The starting design is a 123-residue nanobody directed at a DUF2835 domain-containing protein from Gammaproteobacteria, and it meets that target with all three of its binding loops, CDR1 to CDR3. Every structure and outcome here comes from computation, not measurement.

Target sequence: MNEIIVDLRISSDEYLKLYQGVARVVSVRARDGRRVQFPASILQPWVSREGIRGCFRIRFNDAGKLQDIQRLG

Starting design: QVKLEESGGGSVQAGGSLRLSCAASGHTSSNYEMGWFRQVPGKEREGVARILVVLGNKWYADSVRDRFTISQDNAKNTVYLQMNSLKLEDTAIYYCTLIDYGGVLFVSLITVWGQGTQVTVSS

This is the structural model for those sequences.
């Protein structure tokens, strides 16, 4: 089981714009320096009027398939 | 090569219900969403509902929230769109989509479109 930790600071306007395209992808650099990309939809539980802010742990298997995501702070 | 097999659709009176189905065939070991876009002739396609198959996260357009429900049957690689309380403005061609995001570290972005299914709501 692999994991990465990302710090996200996405405004409500930016999150809305992610839904304007066919594919809605977040691309960020994780704390360990690796560039990661994942569907914006995994963040839906944490969307607020202020957008998305927090630290998230994303777990994935050796093939890169998502297993879970958890807000850490 | 992923293929989408669409079924469901047809004509119904306003207030009625329909259920769309979309089965994916072909291998994918990646993160993907399935769902529907719809298009009224002469207008742009709009997203209706999507589900991230691996984790079950769902999204709905505001215009269909609380009336439409997307669900999945992982054993059959099939997603369903239950459309309740249908309105005249729901009349459109509904396109099943599969969006393949690749892996978390292995970026690949591929979108597959179905052939479309007519939904007609009459008064």
């Amino acid at each position: 089981m692999n994991e990465i930790i990302v710090d996200l600071r996405i405004s409500s306007d930016e999150y809305l714009k992610l839904y304007q395209g066919v594919a809605r992808v977040v691309s960020v650099r994780a704390r360990d320096g690796r560039r990661v990309q994942f569907p914006a939809s995994i963040l839906q539980p944490w969307v607020s009027r202020e957008g998305i802010r927090g630290c998230f742990r994303i777990r994935f298997n050796d093939a890169g398939k998502l297993q879970d995501i958890q807000r850490l702070g | 090569q992923v293929k989408l097999e669409e079924s469901g659709g047809g004509s119904v009176q306003a207030g009625g219900s329909l259920r769309l189905s979309c089965a994916a065939s072909g291998h994918t070991s990646s993160n993907y969403e399935m769902g529907w876009f719809r298009q009224v002739p002469g207008k742009e396609r709009e997203g209706v509902a999507r589900i991230l198959v691996v984790l079950g996260n769902k999204w709905y357009a505001d215009s269909v929230r609380d009336r439409f429900t997307i669900s999945q049957d992982n054993a059959k690689n099939t997603v369903y769109l239950q459309m309740n309380s249908l309105k005249l403005e729901d009349t459109a061609i509904y396109y099943c989509t599969l969006i393949d995001y690749g892996g978390v570290l292995f970026v690949s972005l591929i979108t597959v479109w179905g052939q479309g299914t007519q939904v007609t709501v009459s008064s």

Numbering runs sequentially along each chain, not by an antibody scheme, and residues are the binder's unless marked as the target's.

In CDR1, Asn31 hydrogen-bonds to the backbone of the target loop around Lys65, and Glu33 to target Ser41. CDR2 rests against the same loop and reaches target Pro39, Ser41 and Tyr19. CDR3 lies along the target strand containing Val36 and Gln37, also touching target Val25 and Phe60.

## Round 1: Leu52 and Thr111

Mutating Leu52 to Asp in CDR2 and Thr111 to Tyr in CDR3 is predicted to be harmful. Leu52 normally rests on target Pro39, while Thr111 has no steady partner. The variant cannot be placed confidently on the target, so its contacts are unknown, and this pair alone cannot show which mutation is responsible.

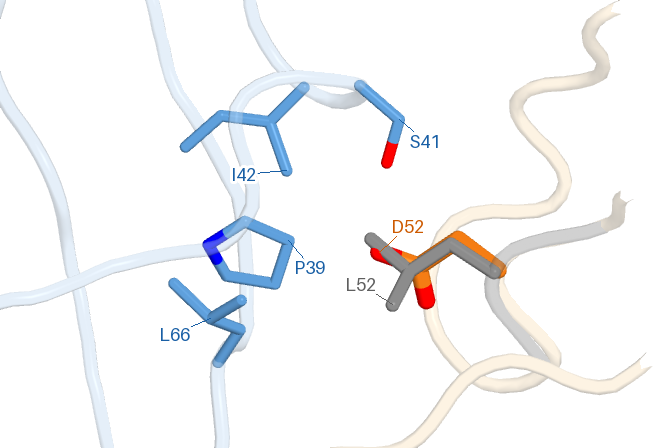
Leu52 to Asp, laid onto the earlier pose near target Pro39 and Ile42, with the old side chain gray, the new one orange and target residues blue. Throughout, dashed lines are the polar contacts of just the one model drawn; the description keeps to bonds found in a majority of the models.

## Round 2: Leu52

Leu52 to Asp alone also makes binding less likely, by the model. Again no reliable pose emerges. Aspartate probably suits the site poorly because it puts a charge, which needs water or polar partners, against the nonpolar ring of target Pro39.

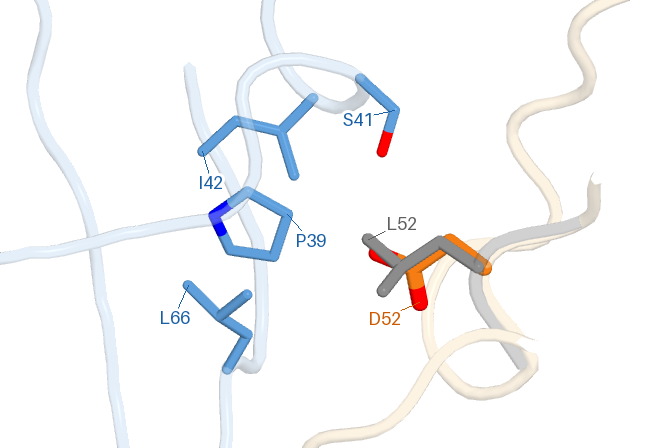
Leu52 to Asp, laid onto the earlier pose beside target Pro39, Ser41, Ile42 and Leu66.

## Round 3: Val104

Val104 to Gln, in CDR3, is predicted to be harmful. Valine sits among target Val36, Phe60 and Leu66, while its backbone pairs with that of target Gln37 and Gly64. The variant's placement is uncertain, but a polar amide is plausibly a poor match for this hydrophobic patch.

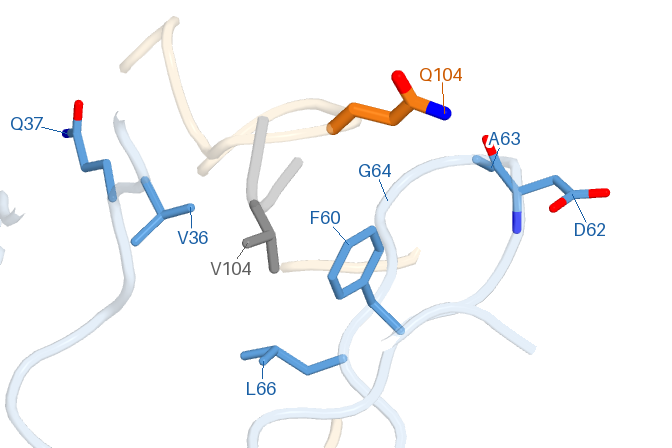
Val104 to Gln, laid onto the earlier pose among target Val36, Phe60 and Leu66.

## Round 4: Asn31 and Trp59

With Asn31 to Tyr in CDR1 and Trp59 to Val in CDR2, the design is less likely to bind, by the model. The mutations remove an amide that bonds to the backbone of target Gly64 and Leu66, and a ring that leans on target Tyr19. Either loss could matter, and there is no dependable pose to inspect.

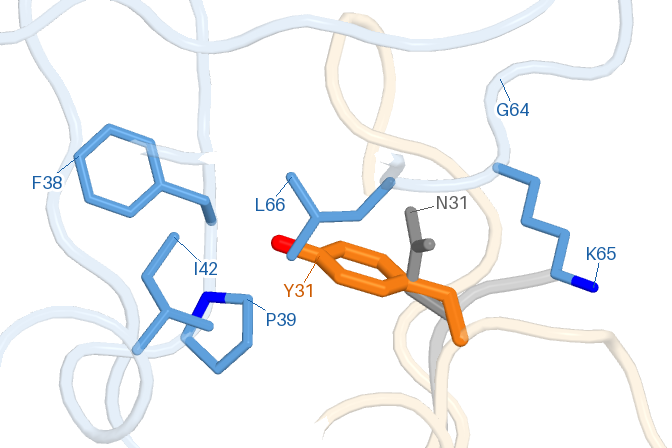
Asn31 to Tyr, near target Gly64, Lys65 and Leu66.

## Round 5: Val54

The conservative CDR2 mutation Val54 to Ile is predicted to be harmful. Valine lies against target Lys65 and Leu66, and isoleucine adds just one carbon. The fit may be sensitive to shape, though without a trustworthy pose the contacts cannot explain the result. The starting design remains the best design so far.

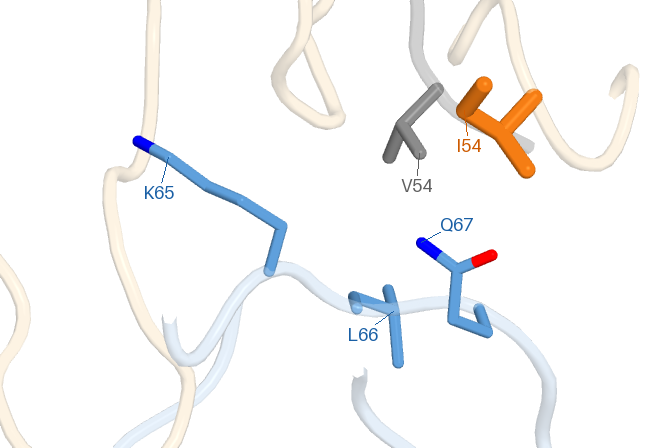
Val54 to Ile, beside target Lys65, Leu66 and Gln67.

## Round 6: Thr111

Thr111 to Ile, in CDR3, is predicted to be helpful. Where threonine has no lasting contact, isoleucine reaches Val22 in a target loop, and Tyr101 gains a contact with neighboring target Ala23. Pairing nonpolar side chains probably extends the hydrophobic interface. This becomes the best design so far.

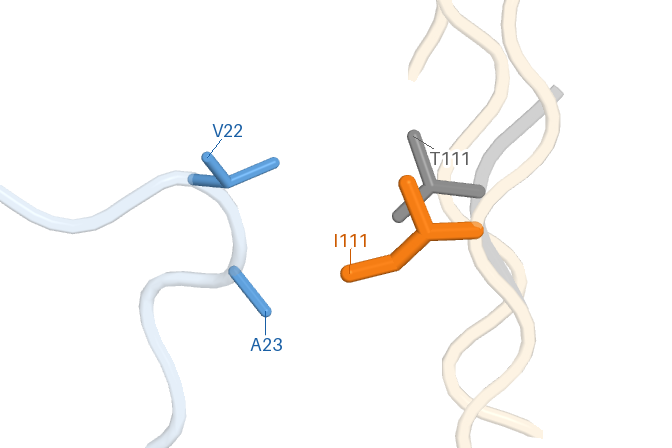
Thr111 to Ile, with target Val22 and Ala23.

## Round 7: Gly103

Changing Gly103 to Ile in CDR3 lowers the modelled likelihood of binding. Glycine only grazes the target, whereas isoleucine presses on target Gly64. Leu55 and Leu105 gain contacts, but Arg50 no longer lies against target Arg24, nor Asn57 against target Ser41, and Tyr101 loses its hydrogen bond to the backbone of target Arg24. Added bulk or reduced backbone freedom may shift the loops.

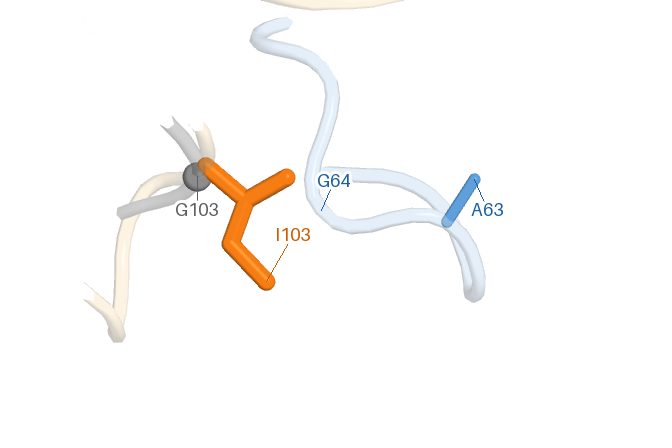
Gly103 to Ile, next to target Ala63 and Gly64.

## Round 8: Asn31 and Leu105

Together, Asn31 to Phe in CDR1 and Leu105 to Val in CDR3 are predicted to be very harmful. Phenylalanine cannot reproduce asparagine's side-chain hydrogen bonds, and valine may fall short of target Arg34 and Phe60, which leucine touches. Both explanations are tentative, since the variant has no convincing placement.

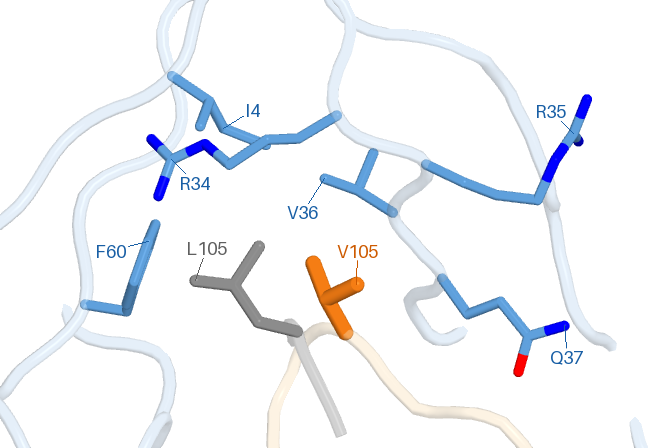
Leu105 to Val, laid onto the earlier pose near target Arg34, Val36 and Phe60.

## Round 9: Leu55

After Leu55 to Ser in CDR2, the design is far less likely to bind, by the model. Leucine lies against target Gln67, and the serine variant yields no reliable pose. A small polar side chain probably cannot cover the surface that leucine buries.

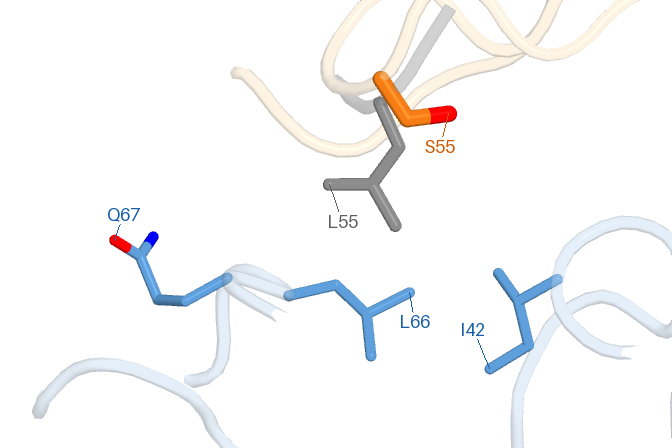
Leu55 to Ser, laid onto the earlier pose by target Ile42, Leu66 and Gln67.

## Round 10: Asn31

Asn31 to Ser is predicted to be very harmful. The pose is again uncertain, but this time the CDR1 position is tested alone. Serine can form hydrogen bonds, so polarity seems insufficient: asparagine's length and amide geometry probably let it engage the backbone of target Gly64 and Leu66.

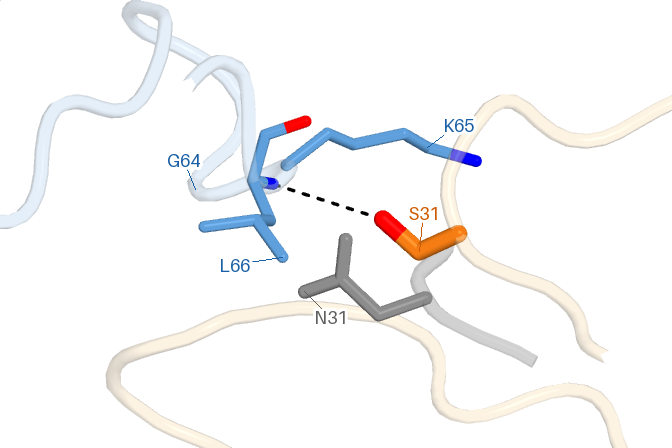
Asn31 to Ser, facing target Gly64, Lys65 and Leu66.

## Round 11: Val104 and Ile111

In CDR3, Val104 to Ile with the reversal Ile111 to Thr makes binding less likely, by the model. Ile104 stays on the hydrophobic patch, exchanging target Val36 for Phe38 and Ile58, but loses the backbone bond to target Gly64. Thr111 lets go of target Val22, and Arg50 and Tyr101 lose hydrogen bonds to that loop. Undoing round 6 could explain the decline, so the effect of Ile104 is unresolved.

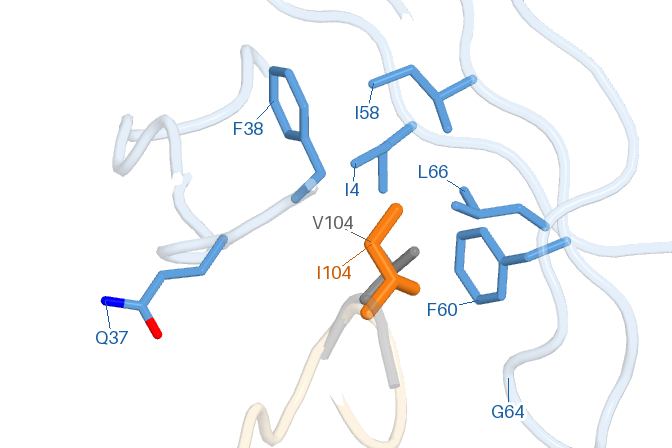
Val104 to Ile, among target Phe38, Ile58, Phe60 and Leu66.

## Round 12: Trp59 and Leu109

Trp59 to Gln in CDR2, combined with Leu109 to Val in CDR3, is predicted to be helpful. Tryptophan leans on target Tyr19 and Arg24, whereas glutamine hydrogen-bonds to target Arg24 and Gln44 and touches target Ser41. The shorter Val109 only brushes target Ala23 and Val25. An amide plausibly suits the polar surroundings of position 59, although neither mutation is tested alone. Both join Ile111 in the best design so far.

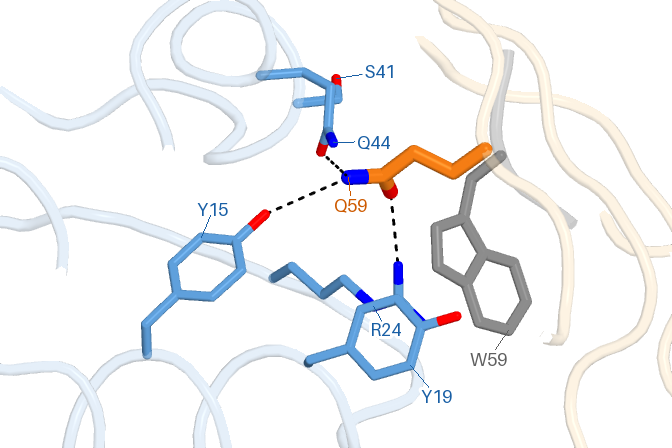
Trp59 to Gln, with target Tyr19, Arg24, Ser41 and Gln44.

## Round 13: Val104 and Val109

The CDR3 pair Val104 to Lys and Val109 to Pro is predicted to be strongly harmful. Lys104 keeps neither the hydrophobic contacts nor the backbone pairing with target Gln37, which passes to Leu105, suggesting that the loop slips along the strand. Pro109 settles against target Ala23 and Val25. The cost of burying a charge is the likelier cause, though proline may contribute.

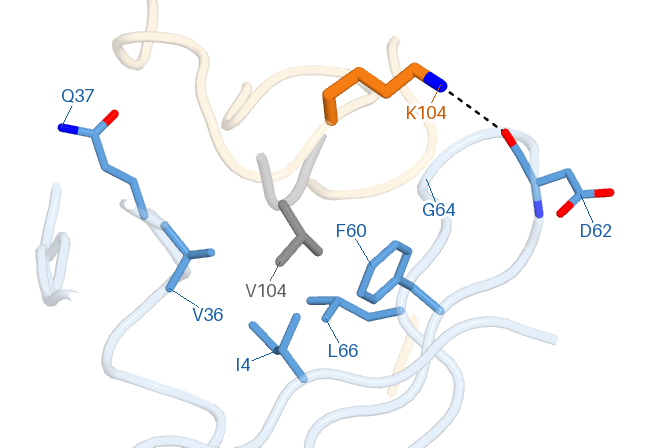
Val104 to Lys, with target Val36, Gln37, Phe60 and Leu66.

## Round 14: Asn57 and Gly102

By the model, binding is far less likely with Asn57 to Val in CDR2 and Gly102 to His in CDR3. Valine touches target Gln44 but gives up asparagine's hydrogen bond to the backbone of target Ser41. Histidine, like the glycine before it, finds no steady partner, and Leu55 and Tyr101 lose some packing. The missing bond, an altered CDR3 shape or both could be responsible.

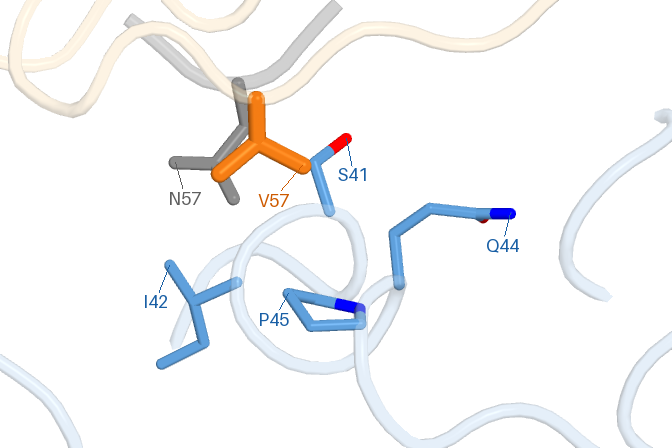
Asn57 to Val, beside target Ser41 and Gln44.

## Round 15: Gln59 and Phe106

Gln59 to Pro in CDR2 and Phe106 to Tyr in CDR3 are jointly predicted to be very harmful. Proline touches target Tyr19 but loses the hydrogen bonds to target Arg24 and Gln44, and it restricts the backbone. Position 106 loses only a glancing contact with target Gln37, so suspicion falls mainly on proline, without proof.

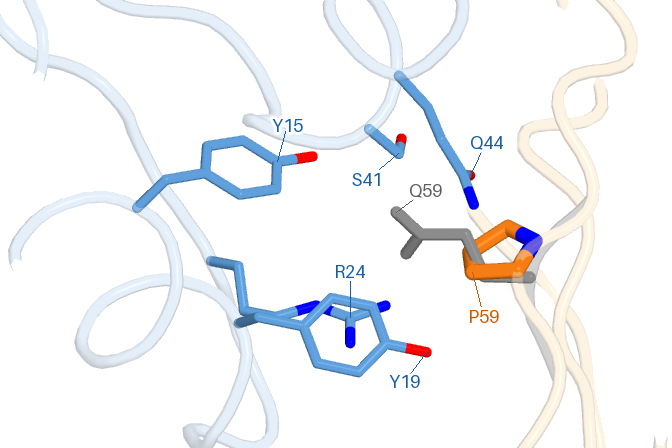
Gln59 to Pro, near target Tyr19, Arg24 and Gln44.

## Round 16: Phe106 and Val107

With Phe106 to Thr and Val107 to Pro in CDR3, the design is more likely to bind, by the model. The contacts offer little explanation: Thr106 has no steady partner, and Pro107 rests on target Gln37 as valine does. Proline may stiffen the loop in a useful shape, or threonine may help by replacing a little-used hydrophobic ring. Both are carried forward into the best design so far.

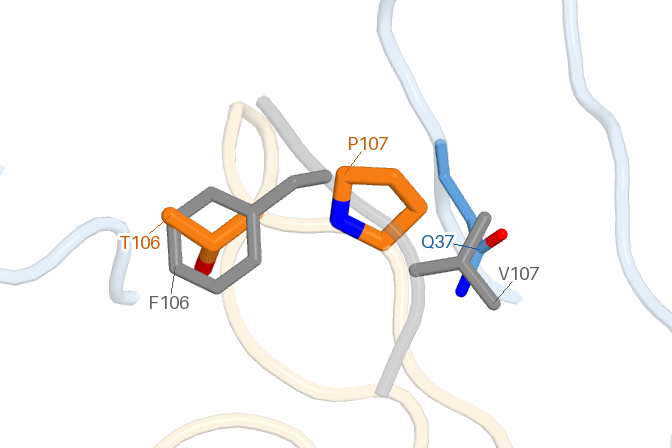
Val107 to Pro and Phe106 to Thr, with target Gln37.

## Round 17: Tyr101

Tyr101 to Ser, in CDR3, is predicted to be very harmful. Tyrosine spans target Ala23, Arg24, Val25 and Pro39 and hydrogen-bonds to the backbone of target Arg24. Serine keeps only the bond from its own backbone to target Gln37. The ring appears to provide both a broad packing surface and the reach its hydroxyl needs.

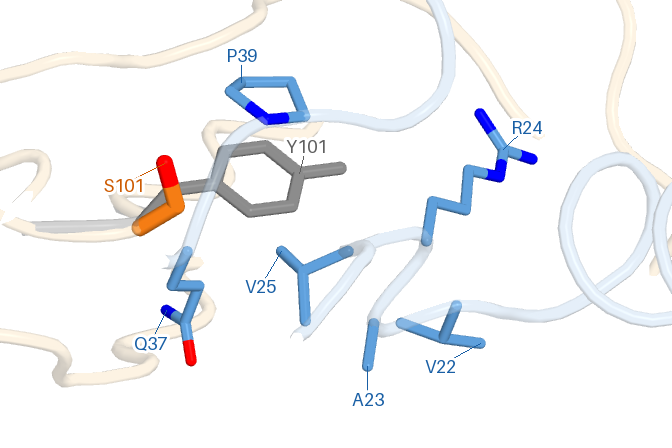
Tyr101 to Ser, among target Ala23, Arg24, Val25, Gln37 and Pro39.

## Round 18: Val54 and Val109

Mutating Val54 to Tyr in CDR2 and Val109 to Glu in CDR3 leaves the design less likely to bind, by the model. Tyr54 gains a hydrogen bond to target Gln67 but leaves target Leu66, and Glu109 brings a charge against nonpolar target Ala23. Ser30 gains a bond to the backbone of target Ala63, while the backbones of Tyr101 and Ser108 release target Gln37. Either mutation may be disturbing how CDR3 sits, and neither is kept.

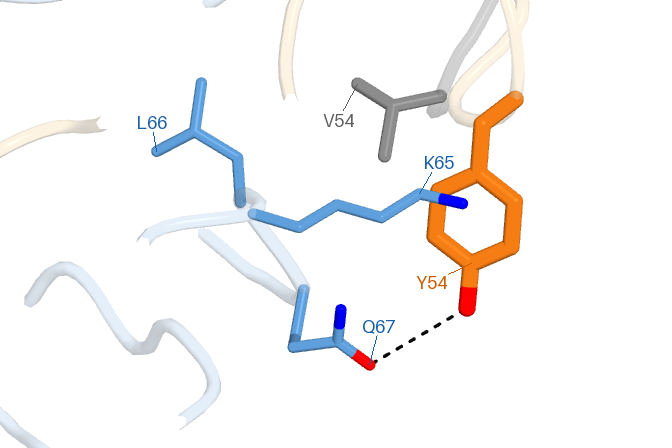
Val54 to Tyr, beside target Lys65, Leu66 and Gln67.

## The final design

The best design overall comes from round 16 and is far more likely to bind than the start, by the model. It carries Trp59 to Gln, Phe106 to Thr, Val107 to Pro, Leu109 to Val and Thr111 to Ile.

Final sequence: QVKLEESGGGSVQAGGSLRLSCAASGHTSSNYEMGWFRQVPGKEREGVARILVVLGNKQYADSVRDRFTISQDNAKNTVYLQMNSLKLEDTAIYYCTLIDYGGVLTPSVIIVWGQGTQVTVSS

In its confidently predicted interface, Ile111, Ile99 and the framework residues Phe37 and Trp113 gather around target Val22. Gln59 now hydrogen-bonds to target Tyr19 and Arg24 and rests against target Gln44.

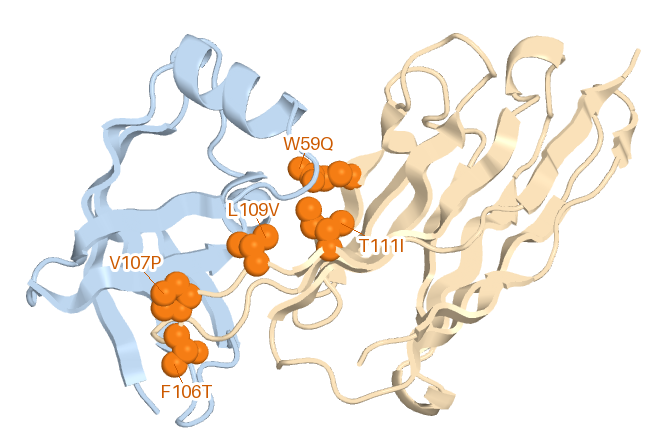
The final complex, with the target pale blue, the binder pale orange and side chains that differ from the start shown as orange spheres.

## What this target wants

The predictions favor nonpolar side chains at several anchors: Val104 on the patch formed by target Val36, Phe60 and Leu66, Leu52 on target Pro39, and Ile111 on target Val22. Val54 and Leu55 cover target Lys65 to Gln67, and the ring of Tyr101 bridges from the target's Arg24 loop to Pro39.

Around these, they favor hydrogen bonds, most clearly from the amide of Asn31 to the target backbone, with the CDR3 backbone held against target Gln37. Amides at 57 and 59, and threonine and proline at 106 and 107, also appear suitable, though that evidence comes from paired mutations.

The predictions argue against a charged or polar side chain at 52 or 104, against shrinking 31, 55 or 101 to serine, and against added bulk at 54 or 103. A new contact is no assurance of better predicted binding when established ones are lost to make it.